# Reshaping an antibody Fv against a bacterial sulfurtransferase

The target was a sulfurtransferase from a Paracoccaceae bacterium, and the binder was an antibody Fv with a heavy chain (HC) and a light chain (LC). All structures and binding outcomes here were predicted by a model, and none was measured in an assay.

Target: MGNASGFCVTEALPQEAWSELSSRQSACLVDVRTKEEWTFVGVPNLESLGKKVIFVEWQEYPRMSYNPSFVDRLMEEIGEQPVDDLYFICRSGVRSMEAAHVVSSHLSSLGKKIRCVNVAEGFEGTLNMEKHRGGHSGWKARNLAWYQY

Starting design: VH: EVQLQESGPSLVKPSQTLSLTCSVTGDTSRLLFFSWIRKFPGNKLEYMGYIDDDGDTYYHPSLKSRISITRDTSKNQHYLQLSSVTTEDTATYYCANLYRDYWGEGTLVTVSA VL: DIVLTQSPATLSVTPGDSVSLSCRASQSIIIFLHWYQQKSHESPRLLIKYAKFSVSGIPSRFSGSGSGTDFTLSINSVETEDFGMYFCQQSFSKPQTFGGGTKLEIK

A model of the two together, with the target as the first chain:
């Protein structure tokens, strides 16, 4: 088991991610959405946990092209702080899963044993019948703290 | 547990439209898009396109003039239409969610006169 | 389109052998390369995701390596149930594409 070639990115529902961020000092949340999404949709709020969200774009608006600086920017934002777990969140879980795998691969190449976790459902989740997000899945629908500008 | 199942005719004549249905059962709440893939004789796989949870579609450029992917969320069904088929469209057709690794069983469609 | 070139096209081995299958991308796809197995009359099954990440339920004898343009699937001590087709697939750029496949067959 432990000697397989199995690097593993796991998943957590938003409530599970909140619980881990609350109970583990060295767990961090990384929001990989675009700056436009942070500005107009809102962002997770970890102030009650004494933590800040790390914001680094995985893809850049308007073409949604891969951000080639993503990994370097994330490492700069982490800096020297002790991190055991990185939780990745995007709109619905697709971009953050990709980002989690890339970061896990990079950290492994440096010999670091940091767990990368995708936040399933993301910040806004999926559309309902009226084409609205945030109502039945995601961080917002799970009533976790967030704010908008 | 999610299951996908293709259905539709196994024989289509040249110049007609191939129409297939993908029926989905189980918890679809995390299935953000559905794809159609086909396998030609000789074991070559081709990604045909997808429809996502916004209703937006993507089609392989070589098929763009002939393909339509649609969905009916109330029935948990997705549909493939491929117009003006030729014998080169003979293949096993799969519906799939590649993100979660769910595949239908596949359905062989033969195009012949 | 990103072209994935798999080699060899056919690999004939005896059960117990260890083998490596190659997939080369026409441009960098970072680690967005996935490996599938397809046995006769079955649907494809994901073996390795993102070049080297394990998939639940897949035997540990399957492993992957590589990044950028050159990727390898390794099977340590091939078993009789491993014979069949192997495909690589990239998810970096649309359209997503598959390699031409490698047939793993008994010698």
């Amino acid at each position: 088991m432990g000697n397989a070639s199995g690097f593993c990115v796991t998943e957590a529902l938003p409530q599970e991610a909140w619980s881990e961020l609350s109970s583990r000092q060295s767990a961090c949340l990384v929001d990989v959405r675009t700056k436009e999404e942070w500005t107009f949709v809102g962002v997770p709020n970890l102030e009650s946990l004494g933590k800040k969200v790390i914001f680094v774009e995985w893809q850049e608006y308007p073409r949604m092209s891969y951000n080639p600086s993503f990994v370097d920017r994330l490492m700069e934002e982490i800096g020297e702080q002790p991190v055991d777990d990185l939780y990745f969140i995007c709109r619905s879980g697709v971009r953050s899963m990709e980002a989690a795998h890339v970061v896990s691969s990079h950290l492994s190449s440096l010999g670091k044993k940091i767990r990368c976790v995708n936040v399933a459902e993301g910040f806004e989740g999926t559309l309902n019948m009226e084409k609205h997000r945030g109502g039945h899945s995601g961080w917002k629908a799970r009533n976790l703290a967030w704010y908008q500008y | 547990e999610v299951q996908l199942q293709e259905s539709g005719p196994s024989l289509v004549k040249p110049s007609q439209t191939l129409s297939l249905t993908c029926s989905v059962t189980g918890d679809t709440s995390r299935l953000l898009f559905f794809s159609w893939i086909r396998k030609f004789p000789g074991n070559k796989l081709e990604y045909m396109g997808y429809i996502d949870d916004d209703g937006d579609t993507y089609y392989h450029p070589s098929l763009k003039s002939r393909i339509s992917i649609t969905r009916d969320t109330s029935k948990n069904q997705h549909y493939l239409q491929l117009s003006s088929v030729t014998t080169e469209d003979t293949a096993t057709y799969y519906c799939a969610n590649l993100y979660r690794d769910y595949w239908g069983e596949g359905t062989l469609v033969t195009v012949s006169a | 389109d990103i072209v994935l070139t798999q080699s060899p096209a056919t690999l004939s081995v005896t059960p117990g052998d260890s083998v490596s299958l190659s997939c080369r991308a026409s441009q960098s796809i970072i680690i967005f390369l996935h490996w599938y197995q397809q046995k006769s009359h079955e649907s494809p099954r994901l073996l390795i995701k993102y070049a080297k990440f394990s998939v639940s339920g897949i035997p540990s004898r399957f492993s992957g390596s590589g990044s950028g343009t050159d990727f390898t699937l390794s099977i340590n001590s091939v078993e009789t149930e491993d014979f069949g087709m192997y495909f690589c697939q990239q998810s970096f750029s649309k359209p997503q594409t598959f390699g031409g496949g490698t047939k793993l067959e008994i010698k």

Numbering runs sequentially along each chain rather than following an antibody scheme. Residues without an HC or LC label belong to the target.

In the starting design, the HC supplied the salt bridges: HC Asp53 to Arg133, HC Asp54 to Arg91 and Arg133, and HC Arg100 to Glu11. HC Leu32 and HC Tyr99 packed around Val94. The LC covered the helical stretch from Glu98 to Ser105, with its CDR-L2 loop also reaching Phe7.

## Trial 1

Given HC R30W, D53Y and R100H with LC K52L, the model expected greatly diminished binding. It could not place the variant with confidence. The set removed the charges behind two salt bridges, HC Asp53 to Arg133 and HC Arg100 to Glu11, along with the LC Lys52 side chain that hydrogen-bonded to Ser105. No single substitution could be blamed.

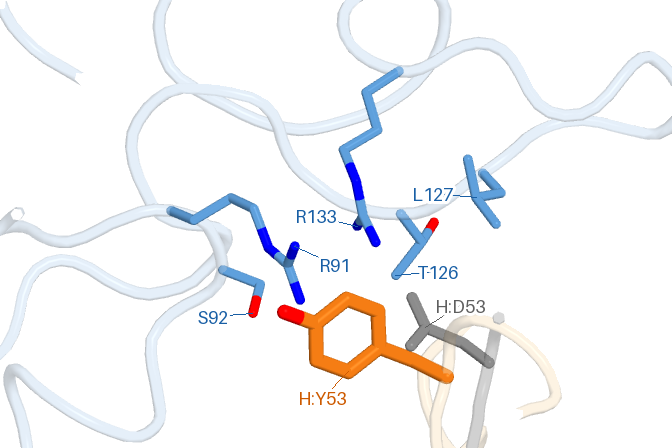
HC D53Y laid onto the earlier pose near Arg91, Leu127 and Arg133, with the old side chain gray, the new one orange and target residues blue. Each close-up shows one of several predicted models, with close polar atoms joined by dashes; the text counts only contacts that most of the models share.

## Trial 2

Following HC D53Q, the Fv was predicted to bind about as tightly as the incumbent, which stayed. The neutral glutamine gave up the Arg133 salt bridge and packed on Thr126. HC Asp54 gained a hydrogen bond to the Leu127 backbone, while HC Leu32 left Ser92 and HC Tyr99 left Val94. Gains and losses apparently balanced.

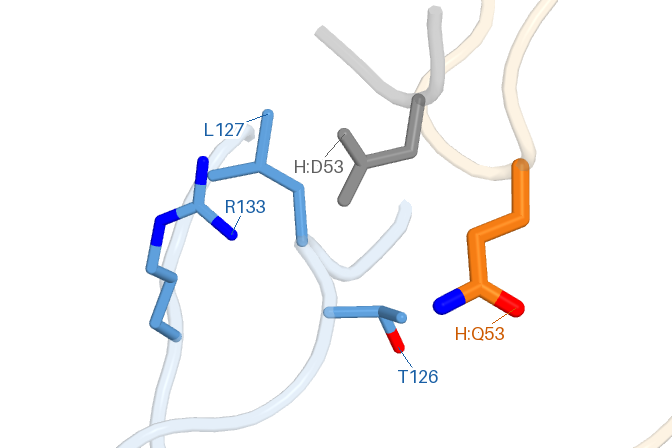
HC D53Q with Thr126, Leu127 and Arg133.

## Trial 3

Under HC Y99R with LC I31L, F32E and Y50I, predicted affinity fell sharply. No reliable pose emerged. Three aromatic rings had been removed from the surface running from Val94 to Val102, and the new glutamate at LC 32 may have been repelled by Glu98, on which the phenylalanine had rested.

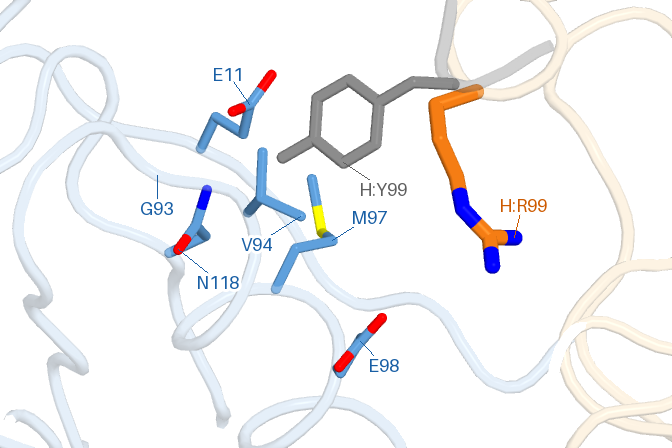
HC Y99R laid onto the earlier pose near Gly93, Val94, Met97 and Glu98.

## Trial 4

Given HC F33L and Y99R with LC Y50T and F53Y, the model expected much weaker binding. The binding mode became uncertain. LC Phe53 had nestled between the Phe7 to Val9 segment and the helix at His101, where an added hydroxyl might fit poorly. Losing the HC Tyr99 and LC Tyr50 rings could also have contributed.

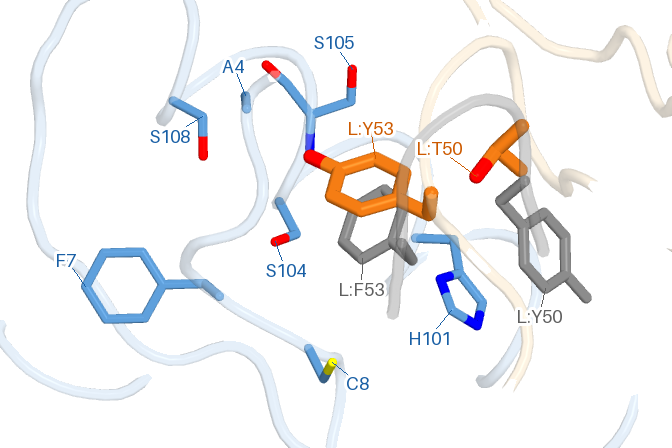
LC F53Y and Y50T with Phe7, His101, Ser104 and Ser105.

## Trial 5

Following HC D53S with LC I30S, F32L and F92Y, the Fv was predicted to bind far less tightly. The model settled on no trustworthy complex. Serine offered neither the charge of HC Asp53 nor the nonpolar bulk that LC Ile30 had laid against Tyr66. LC Phe92 had made no steady contact, and the four effects could not be separated.

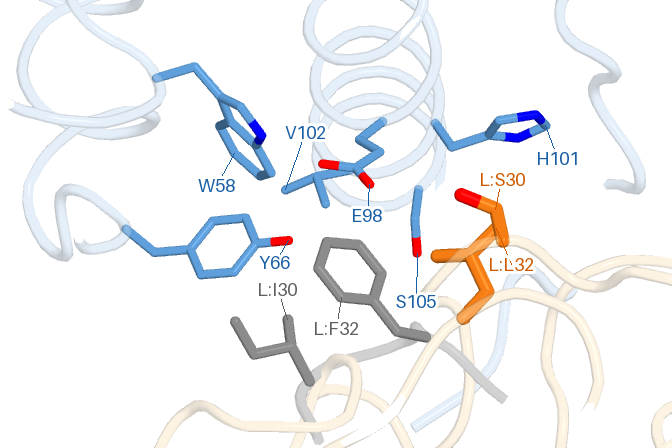
LC F32L and I30S with Trp58, Tyr66, Glu98 and Val102.

## Trial 6

Under HC Y99H with LC I31K, F32K and Y50L, computed affinity dropped steeply. Again the pose was unreliable. LC Ile31 and LC Phe32 had both covered Val102, the latter also touching Trp58. Two lysines were probably a poor match for that hydrophobic patch, even with Glu98 nearby.

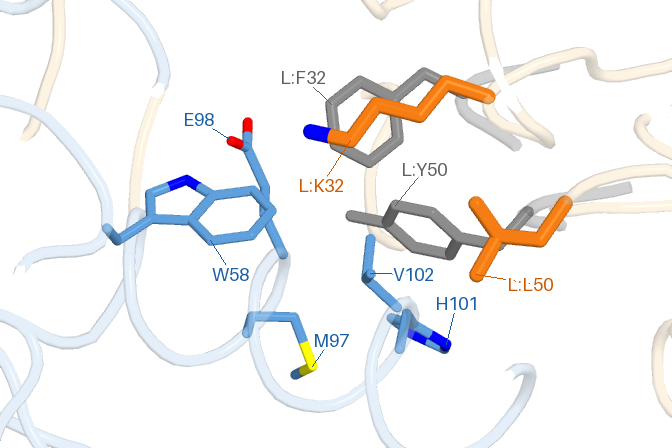
LC F32K and Y50L with Trp58, Glu98, His101 and Val102.

## Trial 7

Given HC D52E alone, the model expected improved binding, and this variant became the incumbent. The aspartate in CDR-H2 had made no steady contact, whereas the glutamate, one methylene longer, just grazed Arg91. Bringing a negative charge nearer that arginine may have helped, although no salt bridge appeared between them.

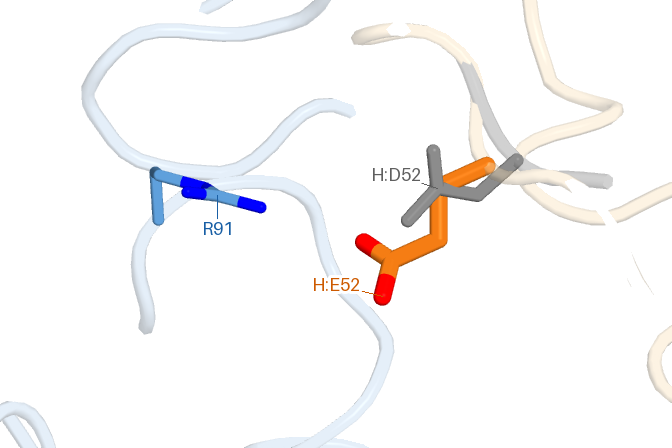
HC D52E with Arg91.

## Trial 8

Following HC Y99N with LC Y50I, F53G and S54D, the Fv was predicted to bind much more weakly than the new incumbent. It had no dependable pose. Glycine erased the broad packing of LC Phe53, a plausible cause, but the rings on Met97 and Glu98 disappeared at the same time.

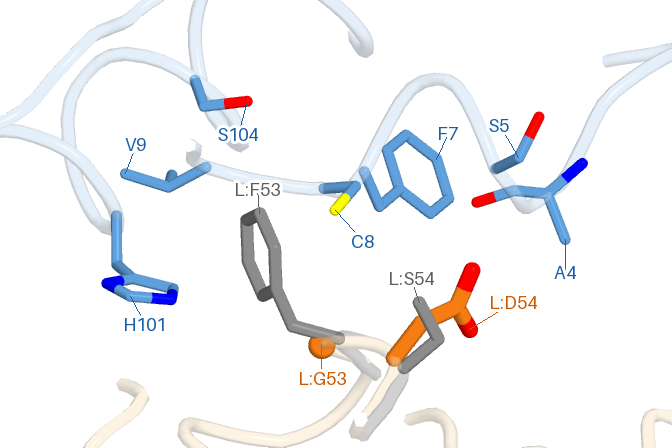
LC F53G and S54D laid onto the earlier pose near Phe7, Cys8, Val9 and His101.

## Trial 9

Under LC F32Y alone, predicted affinity went down dramatically. One added hydroxyl left the model unable to dock the Fv confidently. The phenylalanine had packed on Trp58, Glu98 and Val102, so the site may lack room for a longer side chain or a partner for its polar tip.

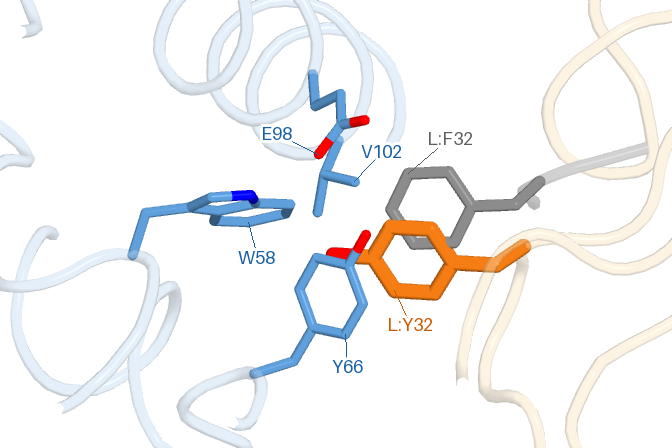
LC F32Y with Trp58, Tyr66, Glu98 and Val102.

## Trial 10

Given HC D54S with LC K49N, Y50H and K52Q, the model expected diminished binding. LC Asn49 gained a hydrogen bond to His101, LC His50 gained one to Glu98, and LC Gln52 kept the bond to Ser105. However, HC Ser54 lost the Arg133 salt bridge and only brushed Leu127. The new hydrogen bonds may not have repaid that loss.

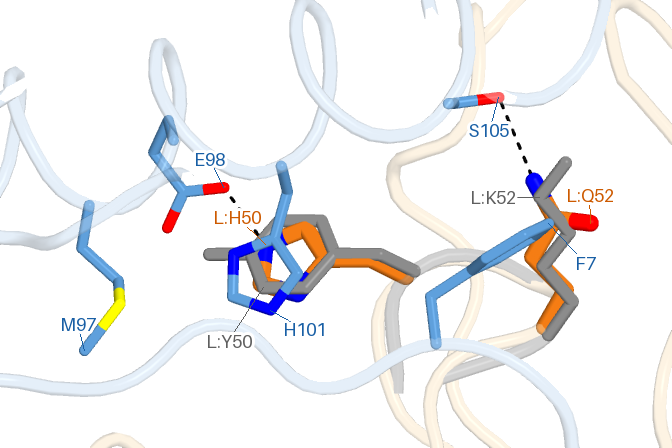
LC K52Q and Y50H with Phe7, Glu98, His101 and Ser105.

## Trial 11

Following HC R30L and LC K52S, the Fv was predicted to bind more tightly, and both were carried forward. HC Arg30, by then salt-bridged to Glu11, gave way to a leucine packing on Glu121. LC Ser52 lost the Ser105 hydrogen bond and kept only a glancing contact with Phe7, while LC Tyr50 slipped off Glu98. With so much lost, the contacts did not readily explain the gain.

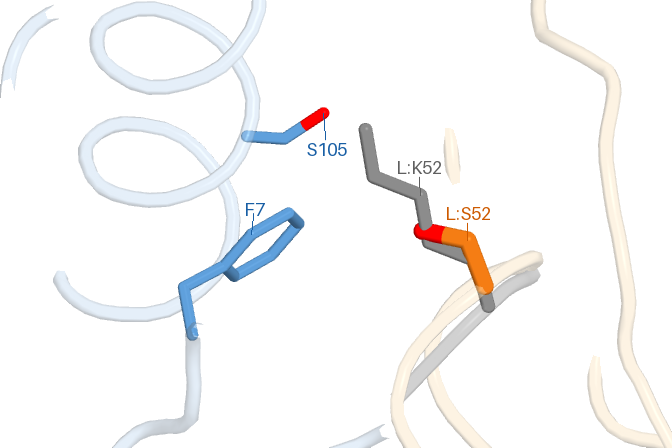
LC K52S with Phe7 and Ser105.

## Trial 12

Under LC I31Y, F32Y, Y50E and S56D, computed affinity fell far below the incumbent's. No convincing pose remained. F32Y had already been damaging by itself and could have been enough here. The set also put a bulky ring where LC Ile31 met Val102, and an acid at LC 50, close to Glu98.

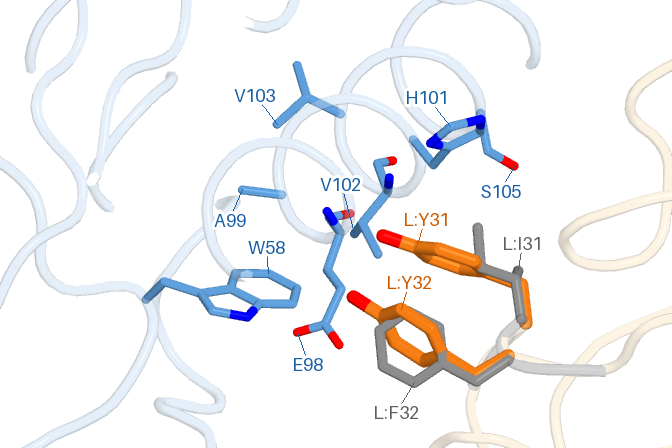
LC F32Y and I31Y laid onto the earlier pose near Trp58, Glu98, His101 and Val102.

## Trial 13

Given HC S29I, D56T and Y99N with LC F32L, the model expected stronger binding, and all four entered the incumbent. HC Ile29 packed on Ser137, where the serine had only skimmed Thr126, and HC 56 still made no steady contact. HC Asn99 lost the tyrosine's Gly93 hydrogen bond and Met97 packing, and LC Leu32 retained only Glu98.

Elsewhere, LC Tyr50 regained Glu98, LC Phe53 traded Phe7 for Asn3, LC Ser54 formed a backbone hydrogen bond with Gly2, and HC Leu32 left Val94. The smaller side chains may have let the interface resettle. Y99N and F32L had each appeared in a losing set, which showed how little such sets reveal about one member.

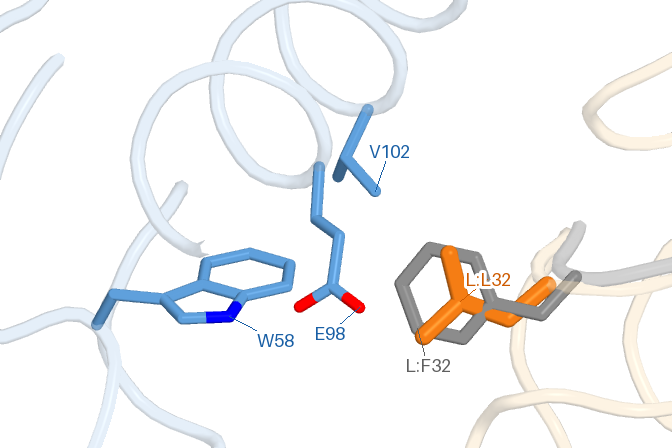
LC F32L with Trp58, Glu98 and Val102.

## Trial 14

Following HC D53T with LC I30L, I31Y and Y50F, the Fv was predicted to bind far less tightly. Its placement was uncertain. The set removed the HC Asp53 charge and altered side chains resting on Tyr66, Glu98, His101 and Val102. Tyrosine at LC 31 may have crowded the helix, though it was never tested alone.

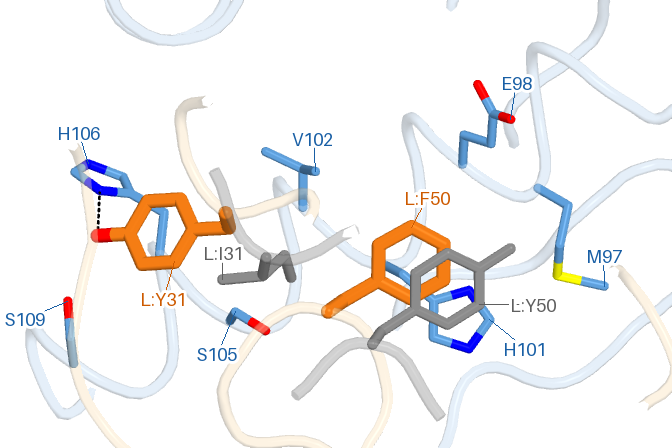
LC I31Y and Y50F with Glu98, His101, Val102 and Ser105.

## Trial 15

Under HC D53T and LC L32T, predicted affinity went down. HC Thr53 lost the Arg133 salt bridge and only grazed Leu127, while LC Thr32 made no steady contact. LC Phe53 and LC Ser54 also let go of Asn3 and Gly2. Since glutamine had replaced that salt bridge without penalty, threonine's shorter reach at either position may have mattered more than charge.

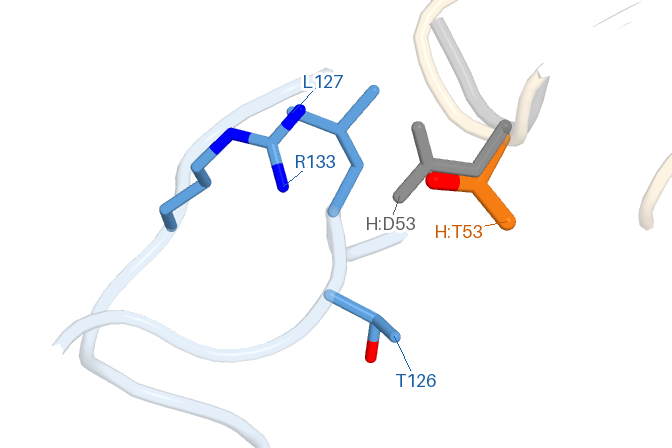
HC D53T with Thr126, Leu127 and Arg133.

## What this target wants

The best design came from trial 13, with a confidently modelled interface and far stronger predicted binding than the start. It carried HC S29I, R30L, D52E, D56T and Y99N, plus LC F32L and K52S.

Final design: VH: EVQLQESGPSLVKPSQTLSLTCSVTGDTILLLFFSWIRKFPGNKLEYMGYIEDDGTTYYHPSLKSRISITRDTSKNQHYLQLSSVTTEDTATYYCANLNRDYWGEGTLVTVSA VL: DIVLTQSPATLSVTPGDSVSLSCRASQSIIILLHWYQQKSHESPRLLIKYASFSVSGIPSRFSGSGSGTDFTLSINSVETEDFGMYFCQQSFSKPQTFGGGTKLEIK

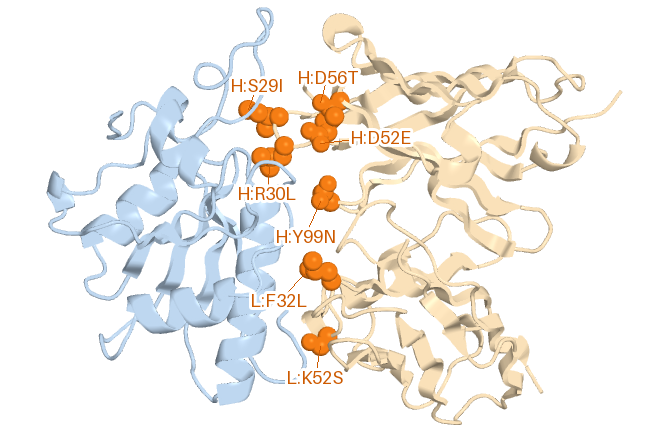
The final complex, with the target pale blue, the binder pale orange and side chains that differ from the start as orange spheres.

On the HC, the predictions favor acids at positions 52 to 54, facing Arg91 and Arg133, though glutamine served at 53. They also favor keeping HC Arg100 against Glu11, with aliphatic side chains at HC 29, 30 and 32 packing on Ser137, Glu121 and the Ser92 and Thr126 pair, respectively.

On the LC, they favor Ile30 against Tyr66, Ile31 against His101 and Val102, and leucine or phenylalanine at 32. LC Tyr50 and LC Phe53 supplied rings around His101, and LC Ser54 hydrogen-bonded to the target's N-terminal backbone. LC 52 and HC 99 could be small and polar.

The clearest thing to avoid is tyrosine at LC 32. The predictions also lean against charges at LC 31 or 32 and against replacing LC Tyr50 or LC Phe53, but that evidence came only from combined substitutions.